Side-chain swaps in an antibody Fv directed at a plasmid stabilization protein

The target was a plasmid stabilization protein from unclassified Candidatus Melainabacteria, possibly a single domain of it: MYQLNLLESPRKFLKKLSDKKLLLNLCHKIEELKYNPFPVGSKKLKDNLGYRLRTGDYRILYAVDKTIQIIEIYKIGHRRDVYR

The starting Fv, numbered sequentially along each chain (heavy prefixed H:, light L:, target residues unprefixed), was: VH: QVQLVQSGAEVKKPGASVKVSCKASGYTFTRYAINWVRQAPGQGLEWMGLIYPPSGTTNYAQKLQGRVTMTTDTSTSTAYMELRSLRSDDTAVYYCARSLGLLGFDYWGQGTLVTVSS VL: DIQMTQSPSSLSASVGDRVTITCKASQNVSWSFGWYQQKPGKAPKRLIYSFGLSSSGVPSRFSGSGSGTEFTLTISNLQPEDFATYYCQQDYNGRYTFGQGTKLEIK

Predicted structure:
């Protein structure tokens, strides 16, 4: 089981989120990563940016350290905004 | 509506085992972990461990390693906690609670009193 | 395991008062904390979860704050129904621990 580290940007995103159904869906996707860091809907990103996990129009960007079994979620956002 | 309904009170002798059930309804059982928390009379809450139904992954409190087993039956949406080699200081109310990481324990069972006496 | 130490262990207050309960973690738990209320004979109820968010139906007079190793629950304008025992909880490493509890009694 991986330990989850949620960085400040995704924490603020989740805290501001008024849509309770979306919040719950994002939290379910995040929970799955602890048990399987590469679920269906995951994709490796270029330039050592880690991985993304999609749910609807939203993306969860994360890094995986298999050695110390940590998942670091560094960005959550709408697909139009999350990649900059 | 989310509901967790636990099995009835039990009286056990030292050295015996107890198995408490927690039947879930009103949500997708395989999307949440089930936690077990006990509370001795007049005492605080003690987390015992969790099970994640999709994978069967368990994580137990260090002091209970070797004495506790948590299982699920996904066809009946039921979680089980078995505590072995009971002692008088295992007398407590045992709760199940569902969790999703970051959201804590949002729904709890009603509690099951287990009394261990000679 | 991460130890959670609450203070005070008990507290007397009057209806209308403002009280603060503090919880210290033995190591940094980041934003991974919660607060629970328990009344005698009842299961605990979640009040505050990670990031200081309030559960549905929890009055706005309950607020949680803090990060790292120190977290507070503040209850403003105490009501008769608020007299209960309060527990902090960490969930940082998938091995949950609770504080020992704070009993809030009517003065």
């Amino acid at each position: 089981m991986y330990q989850l580290n949620l960085l400040e940007s995704p924490r603020k995103f989740l805290k501001k989120l008024s849509d309770k159904k979306l919040l719950l869906n994002l939290c379910h996707k995040i929970e799955e990563l602890k048990y399987n860091p590469f679920p269906v809907g995951s994709k490796k990103l270029k330039d050592n940016l880690g991985y993304r996990l999609r749910t609807g129009d939203y993306r969860i960007l994360y890094a995986v350290d298999k050695t110390i079994q940590i998942i670091e979620i560094y960005k959550i956002g709408h697909r139009r905004d999350v990649y900059r | 509506q989310v509901q967790l309904v636990q099995s009835g009170a039990e009286v056990k002798k030292p050295g015996a085992s107890v198995k408490v059930s927690c039947k879930a309804s009103g949500y997708t059982f395989t999307r949440y972990a089930i936690n077990w928390v006990r509370q001795a009379p007049g005492q605080g809450l003690e987390w015992m461990g969790l099970i994640y139904p999709p994978s069967g992954t368990t994580n137990y409190a260090q002091k209970l390693q070797g004495r506790v087993t948590m299982t699920t039956d996904t066809s009946t949406s039921t979680a089980y906690m078995e505590l072995r080699s009971l002692r008088s200081d295992d007398t407590a109310v045992y709760y199940c609670a569902r969790s999703l990481g970051l959201l804590g324990f949002d729904y709890w069972g009603q509690g099951t009193l287990v009394t261990v006496s000679s | 395991d991460i130890q959670m130490t609450q203070s005070p262990s008990s507290l007397s207050a009057s209806v209308g008062d403002r009280v603060t309960i503090t919880c210290k973690a033995s190591q940094n738990v980041s934003w991974s904390f919660g607060w629970y209320q328990q009344k005698p004979g009842k299961a605990p109820k979640r009040l505050i979860y990670s990031f200081g968010l309030s559960s549905s139906g929890v009055p706005s007079r309950f607020s949680g704050s803090g990060s790292g190793t120190e977290f507070t629950l503040t209850i403003s304008n105490l009501q008769p129904e608020d007299f209960a025992t309060y527990y902090c909880q960490q969930d940082y490493n998938g091995r949950y621990t609770f504080g020992q509890g704070t009993k809030l009694e009517i003065k």

All structures and binding effects described here were predicted by computation, not measured.

1. In silico, L:Ser32Tyr lowered affinity relative to the template, meaning the best design so far, here the starting Fv. The serine in CDR-L1 had made no steady contact, and the tyrosine only grazed the target strand at Leu4, Asn5 and Leu6. The ring apparently added bulk without useful packing.

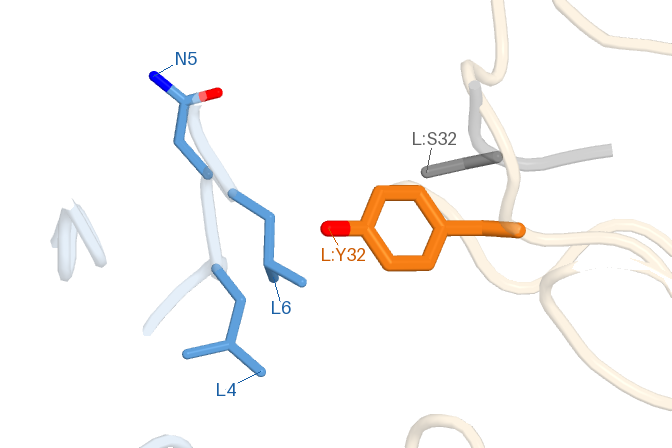
L:Ser32Tyr beside target Leu4, Asn5 and Leu6, with the old side chain gray, the new one orange and target residues blue. Dashes in these pictures mark polar contacts in a single prediction; the text counts only contacts that most of the models share.

2. The predicted outcome for H:Arg31Leu, H:Asn59Val and H:Leu100Phe together was a large loss. In the template, H:Arg31 had packed on His28 and hydrogen-bonded to it through the backbone, H:Asn59 had brushed Met1, and H:Leu100 had rested on Cys27, His28 and Glu31. The mutant could not be placed reliably, and no single swap could be blamed.

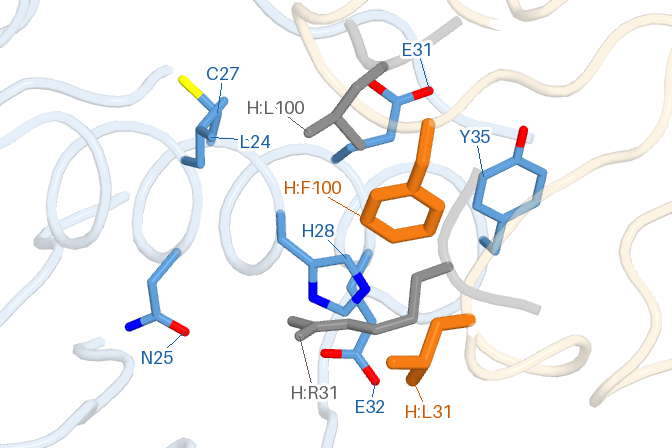
H:Leu100Phe and H:Arg31Leu with target residues including Cys27, His28 and Glu31.

3. Mutant H:Arg31Asp behaved as a severely compromised binder in the model. The aspartate in CDR-H1 still packed on His28, but its backbone hydrogen bond was gone, as was the bond from neighbouring H:Tyr32 to His28. New packing of H:Asn59 on Met1 and L:Tyr92 on Gln3 did not compensate. A short acidic side chain seemed ill suited to this position.

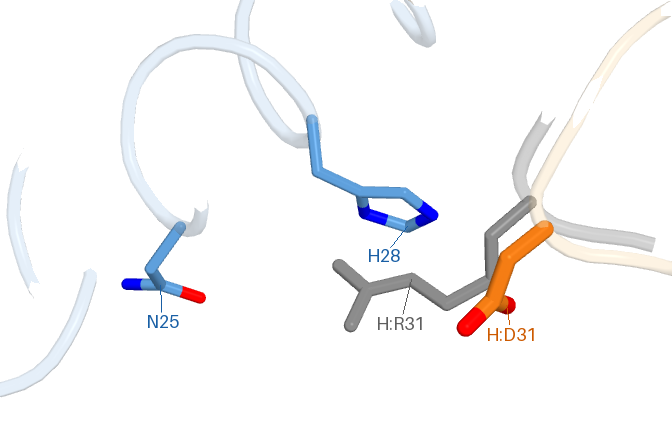
H:Arg31Asp with target Asn25 and His28.

4. Following L:Asn93Ser, predicted binding was essentially unaltered, and the template was retained. Both residues made only glancing contact with Gln3, suggesting that this CDR-L3 position tolerated either small, neutral polar group.

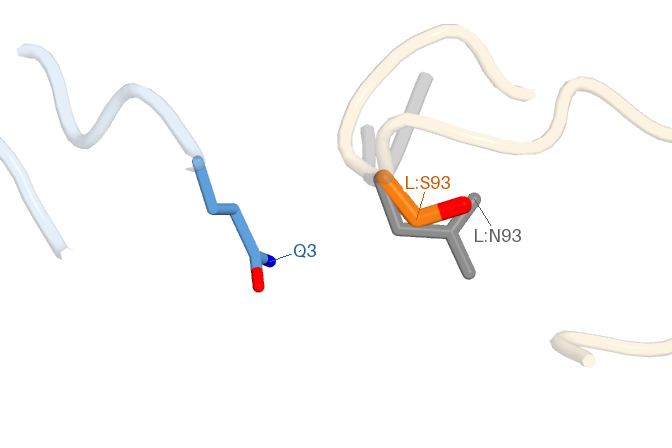
L:Asn93Ser with target Gln3.

5. In silico, L:Trp31Phe raised affinity, and the mutant became the template. The tryptophan in CDR-L1 had lain against Arg11, whereas the phenylalanine packed on Leu4 and Leu6; L:Leu53 meanwhile lost its packing on Lys15. The smaller, wholly nonpolar ring may have fitted this leucine-bearing surface more easily.

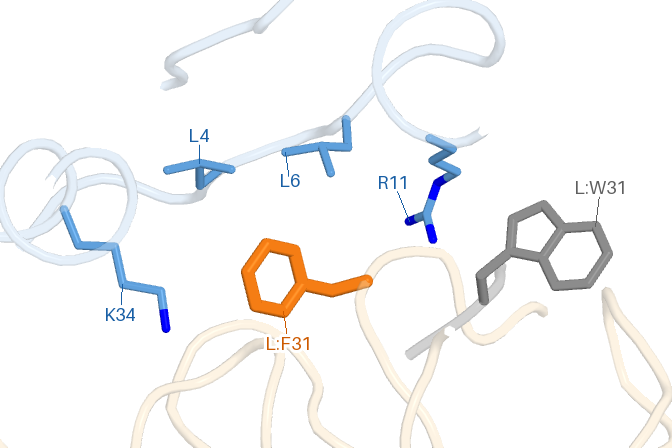
L:Trp31Phe with target Leu4, Leu6, Arg11 and Lys34, the old binder laid onto the new pose.

6. Against the new template, the computed outcome for L:Leu53Trp was a wash, and the swap was not kept. The leucine in CDR-L2 had only skimmed Leu23, while the tryptophan packed on Leu14, Lys15 and Leu23. However, L:Phe51 lost Leu14 and H:Leu102 lost Ile30, so the larger ring seemed to redistribute packing without improving it.

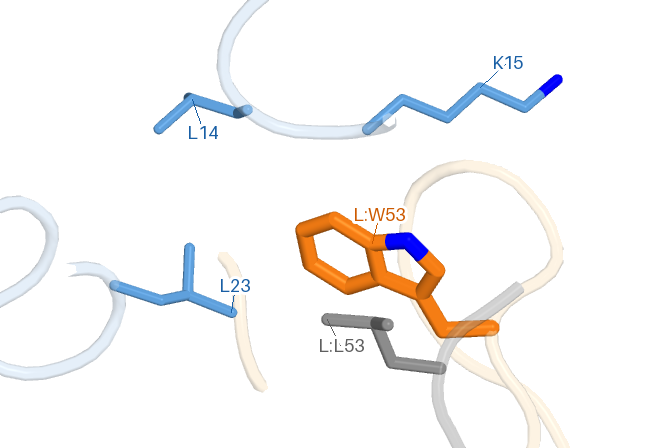
L:Leu53Trp with target Leu14, Lys15 and Leu23.

7. The mutant combining H:Tyr52Trp, H:Ser55Arg and H:Leu103Ile was modelled as a much poorer binder. In CDR-H2, the tryptophan kept the packing on Tyr35 and added Glu31, while the arginine, like the serine, hardly reached Tyr35. In CDR-H3, the isoleucine still lay on Cys27. These contacts did not explain the loss.

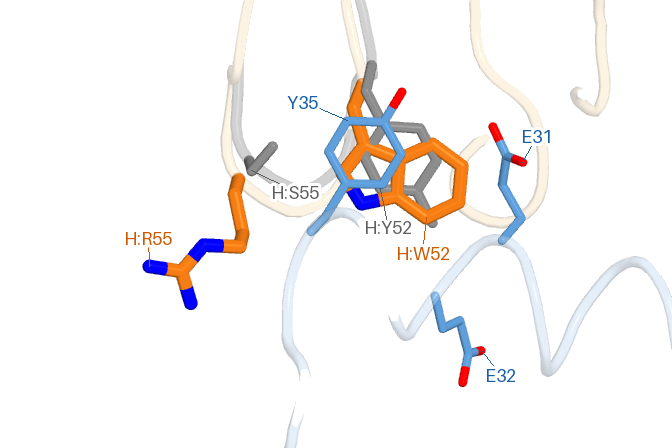
H:Tyr52Trp and H:Ser55Arg with target Glu31, Glu32 and Tyr35.

8. Following L:Ser32Tyr, now made alongside L:Phe31, predicted binding was sharply reduced. Where the serine had made no lasting contact, the tyrosine hydrogen-bonded to the backbone of Leu4, and L:Phe31 shifted from Leu4 toward Arg11. With tyrosine unfavorable in both backgrounds, the position probably had little room for a ring, even one that formed a hydrogen bond.

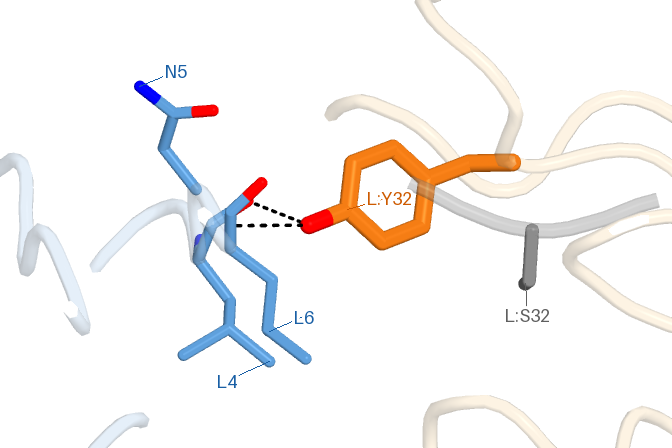
L:Ser32Tyr with target Leu4, Asn5 and Leu6.

9. In silico, H:Tyr32Gln greatly lowered affinity. The tyrosine in CDR-H1 had both packed on His28 and hydrogen-bonded to it, but the glutamine held no steady contact. H:Arg31 gained a hydrogen bond to His28 and a salt bridge with Glu32, while also approaching the like-charged Lys29. A flexible amide apparently could not replace an aromatic ring against the histidine.

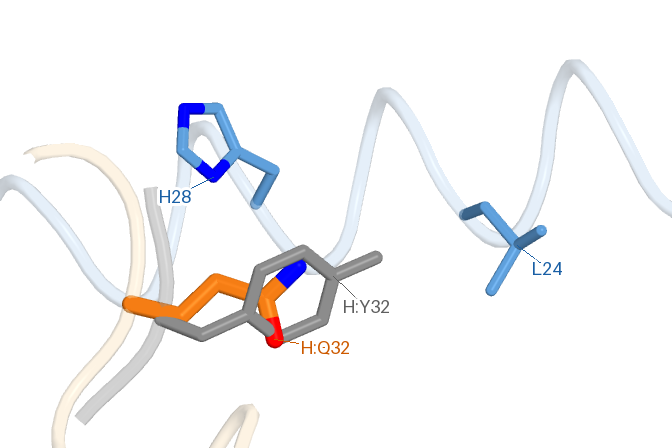
H:Tyr32Gln with target Leu24 and His28.

10. The predicted result of H:Leu50Val was a large loss. The leucine in CDR-H2 had touched Tyr35 only lightly; the shorter valine lost that contact, and H:Arg31 lost its backbone hydrogen bond to His28. So marginal a contact hardly accounted for the effect, and the leucine may also have supported the surrounding loops.

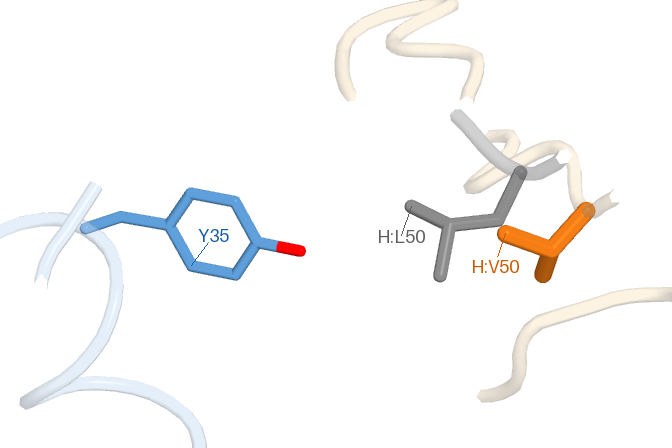
H:Leu50Val with target Tyr35.

11. Mutant L:Asn93Asp behaved as a far weaker binder in the prediction. In this template the asparagine packed on Gln3, which the aspartate scarcely met, and L:Phe31 again traded Leu4 for Arg11. Since serine had been tolerated in the earlier background, and aspartate resembles asparagine in shape, the negative charge was the likelier cause.

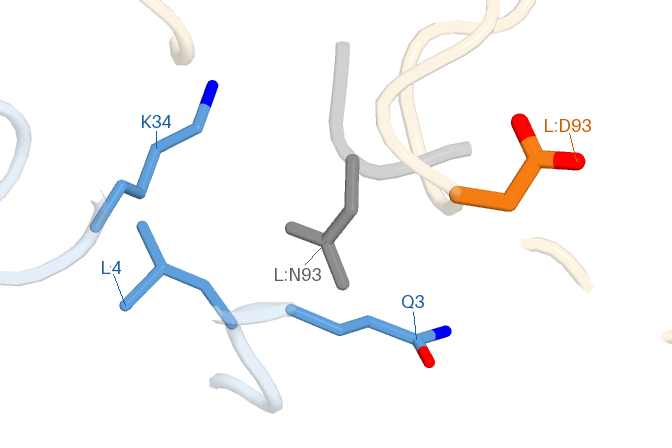
L:Asn93Asp with target Gln3, Leu4 and Lys34.

12. Following H:Arg31Thr, H:Ser55Leu and H:Leu103Lys, predicted binding fell steeply. The original residues had respectively engaged His28, grazed Tyr35 and packed on Cys27, but the mutant yielded no dependable binding geometry. A charged lysine against the nonpolar surface around Cys27 was one plausible liability, although the swaps could not be separated.

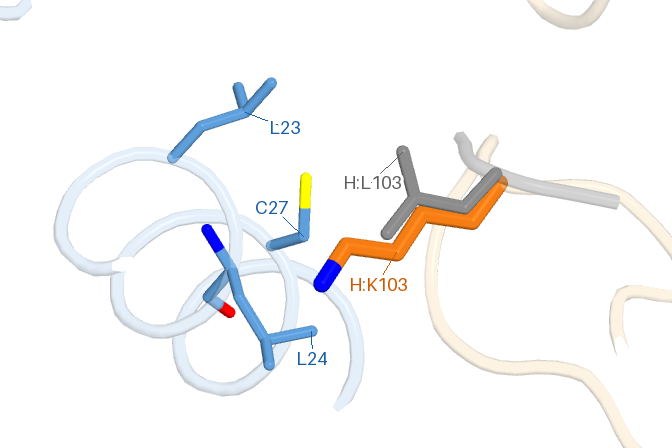
H:Leu103Lys with target Leu23, Leu24 and Cys27, the mutant laid onto the earlier design's pose.

13. In silico, H:Leu100Ile lowered affinity. The isoleucine in CDR-H3 packed on Cys27, His28 and Glu31 just as the leucine had, and L:Phe31 gained contact with Arg11. The contacts offered no clear explanation, though branching nearer the backbone may have fitted the target helix less well.

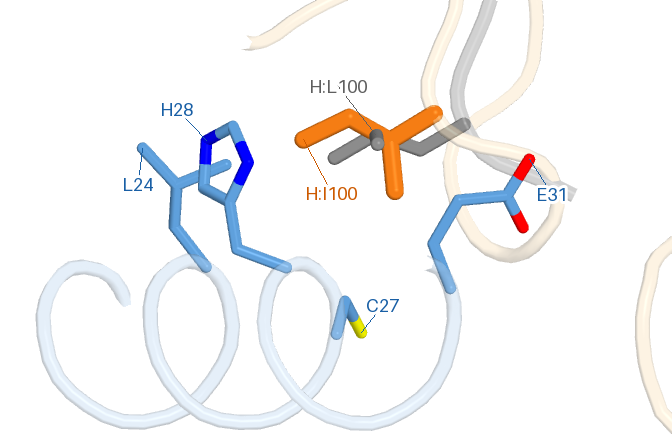
H:Leu100Ile with target Leu24, Cys27, His28 and Glu31.

14. The computed outcome for H:Arg31Glu, L:Phe31Thr and L:Tyr92His together was a loss. The glutamate preserved the packing and backbone hydrogen bond at His28, and the histidine, like the tyrosine, only brushed Gln3. The threonine kept Leu4, gave up Leu6, and formed backbone-mediated hydrogen bonds with Leu4 and Arg11. Either the charge reversal or the removal of the phenyl ring could have outweighed these polar gains.

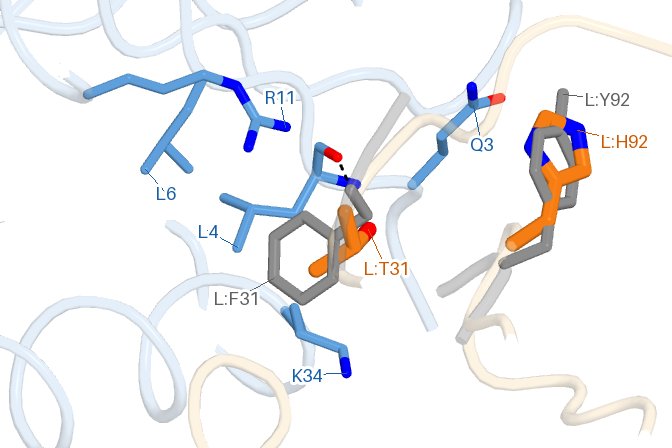
L:Phe31Thr and L:Tyr92His with target Gln3, Leu4, Leu6, Arg11 and Lys34.

15. Mutant H:Ser55Arg was modelled as a compromised binder. The arginine packed on Tyr35, which the serine had only skimmed, and L:Leu53 regained Lys15. The added contacts left the loss unexplained, but this swap alone could have contributed to the result of mutant 7.

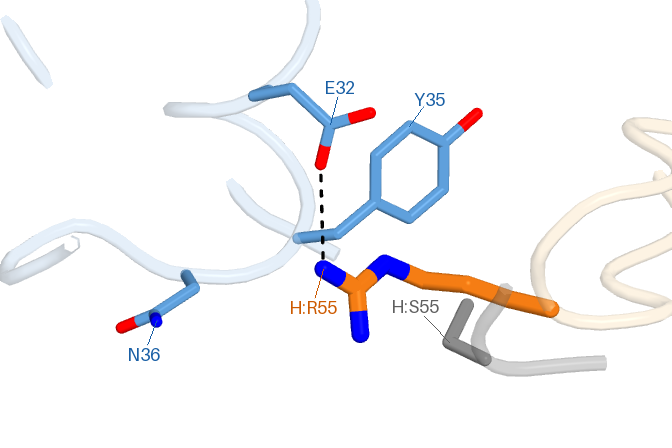
H:Ser55Arg with target Glu32, Tyr35 and Asn36.

16. Following H:Leu103Ser, predicted binding was drastically reduced. The leucine had packed on Cys27, whereas the serine mutant had no trustworthy position on the target. As with lysine in mutant 12, a polar residue here accompanied loss of a defined complex, suggesting that CDR-H3 needed nonpolar bulk for packing or for its own shape.

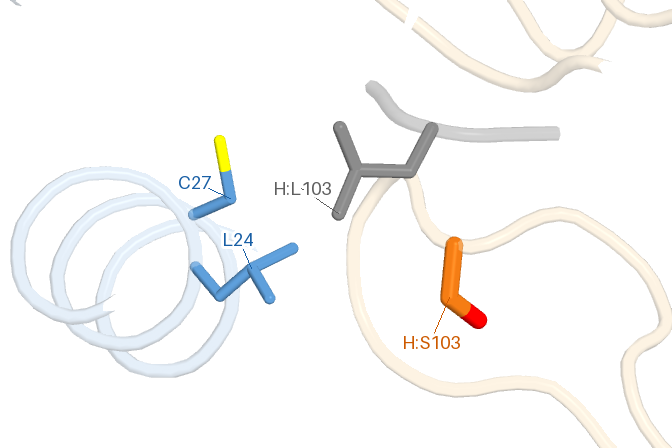
H:Leu103Ser with target Leu24 and Cys27.

17. In silico, H:Ala33Thr raised affinity, and this mutant, still carrying L:Phe31, became the template. The alanine in CDR-H1 had hardly reached Tyr35, while the threonine hydrogen-bonded to both Glu31 and Tyr35. H:Asn59 also settled on Met1, and L:Phe51 lost Leu14. A hydroxyl on a compact side chain seemed well placed to satisfy polar target groups already close by.

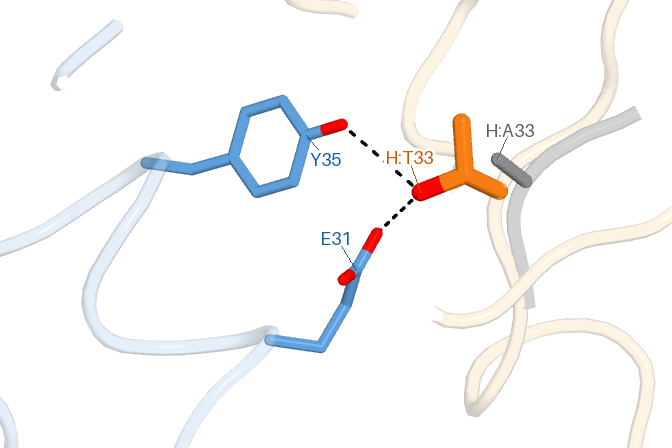
H:Ala33Thr with target Glu31 and Tyr35.

18. The predicted outcome for H:Arg31Lys, H:Gly101Phe and L:Gly94Thr together was a gain, and all were carried forward. The lysine preserved the packing and backbone hydrogen bond at His28. H:Phe101 kept the glycine's backbone hydrogen bond to Glu31 and added packing on Leu4, Leu6, Ile30, Glu31 and Lys34. L:Thr94 packed on Met1 and Gln3, where glycine had merely grazed Met1. Elsewhere, H:Leu50 packed on Tyr35, L:Tyr92 hydrogen-bonded to Gln3, H:Leu102 moved from Leu6 and Ile30 to Leu14, and H:Leu103 left Cys27. Filling the largely nonpolar space between strand and helix was a plausible source of the gain, but no swap was tested alone.

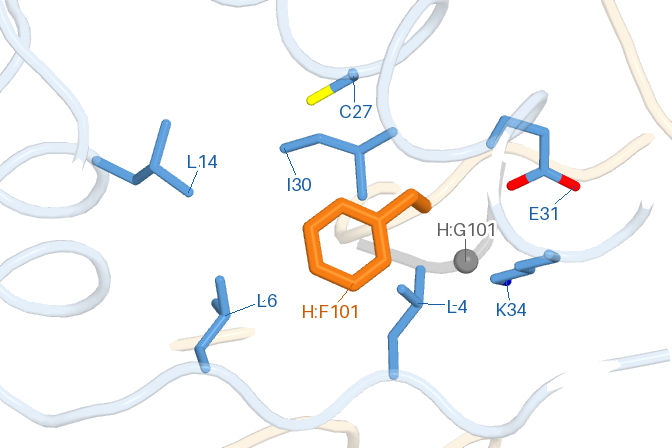
H:Gly101Phe with target Leu4, Leu6, Leu14, Cys27, Ile30, Glu31 and Lys34.

Mutant 18 was the best design overall. It carried H:Arg31Lys, H:Ala33Thr, H:Gly101Phe, L:Trp31Phe and L:Gly94Thr, had a confidently modelled interface, and was predicted to bind far better than the starting Fv. Its sequence was: VH: QVQLVQSGAEVKKPGASVKVSCKASGYTFTKYTINWVRQAPGQGLEWMGLIYPPSGTTNYAQKLQGRVTMTTDTSTSTAYMELRSLRSDDTAVYYCARSLFLLGFDYWGQGTLVTVSS VL: DIQMTQSPSSLSASVGDRVTITCKASQNVSFSFGWYQQKPGKAPKRLIYSFGLSSSGVPSRFSGSGSGTEFTLTISNLQPEDFATYYCQQDYNTRYTFGQGTKLEIK

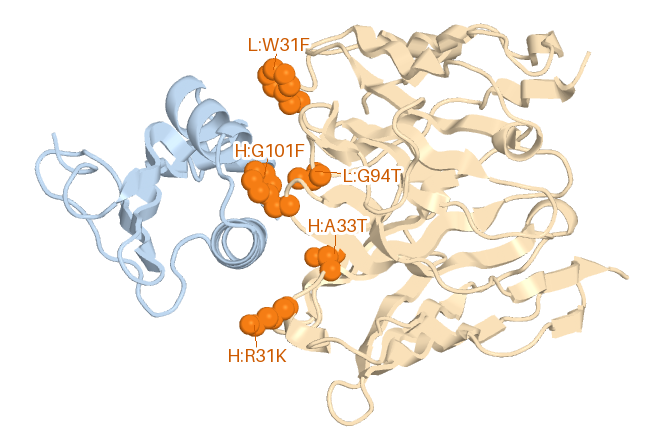
The final complex, with the target pale blue, the binder pale orange and side chains differing from the start as orange spheres.

The predictions favored a binder that covered the target helix from Cys27 to Tyr35 and the adjacent strand with a nonpolar CDR-H3. H:Leu100 and H:Leu102 lay on Cys27, and H:Phe101, adopted with other swaps, spanned Leu4, Leu6 and Ile30. Leucine remained preferred at H:103 despite losing its direct contact. His28 was best served by aromatic H:Tyr32 and a long, basic residue at H:31. Glu31 and Tyr35 favored a small hydroxyl-bearing residue at H:33, with H:Leu50, H:Tyr52 and H:Thr57 packed around Tyr35.

On the light chain, phenylalanine was favored over tryptophan at L:31, although it finally lay on Arg11 instead of the leucines. L:Phe51 covered Arg11, Leu14 and Lys15, L:Tyr92 and L:Thr94 engaged the target's N-terminal segment, and L:Tyr96 hydrogen-bonded to Lys34.

The predictions disfavored aspartate at H:31 or L:93, a polar residue at H:103, removal of the ring at H:32, and β-branched replacements for H:Leu50 or H:Leu100. They also argued against tyrosine at L:32 and arginine at H:55, where larger side chains made new contacts yet weakened computed binding.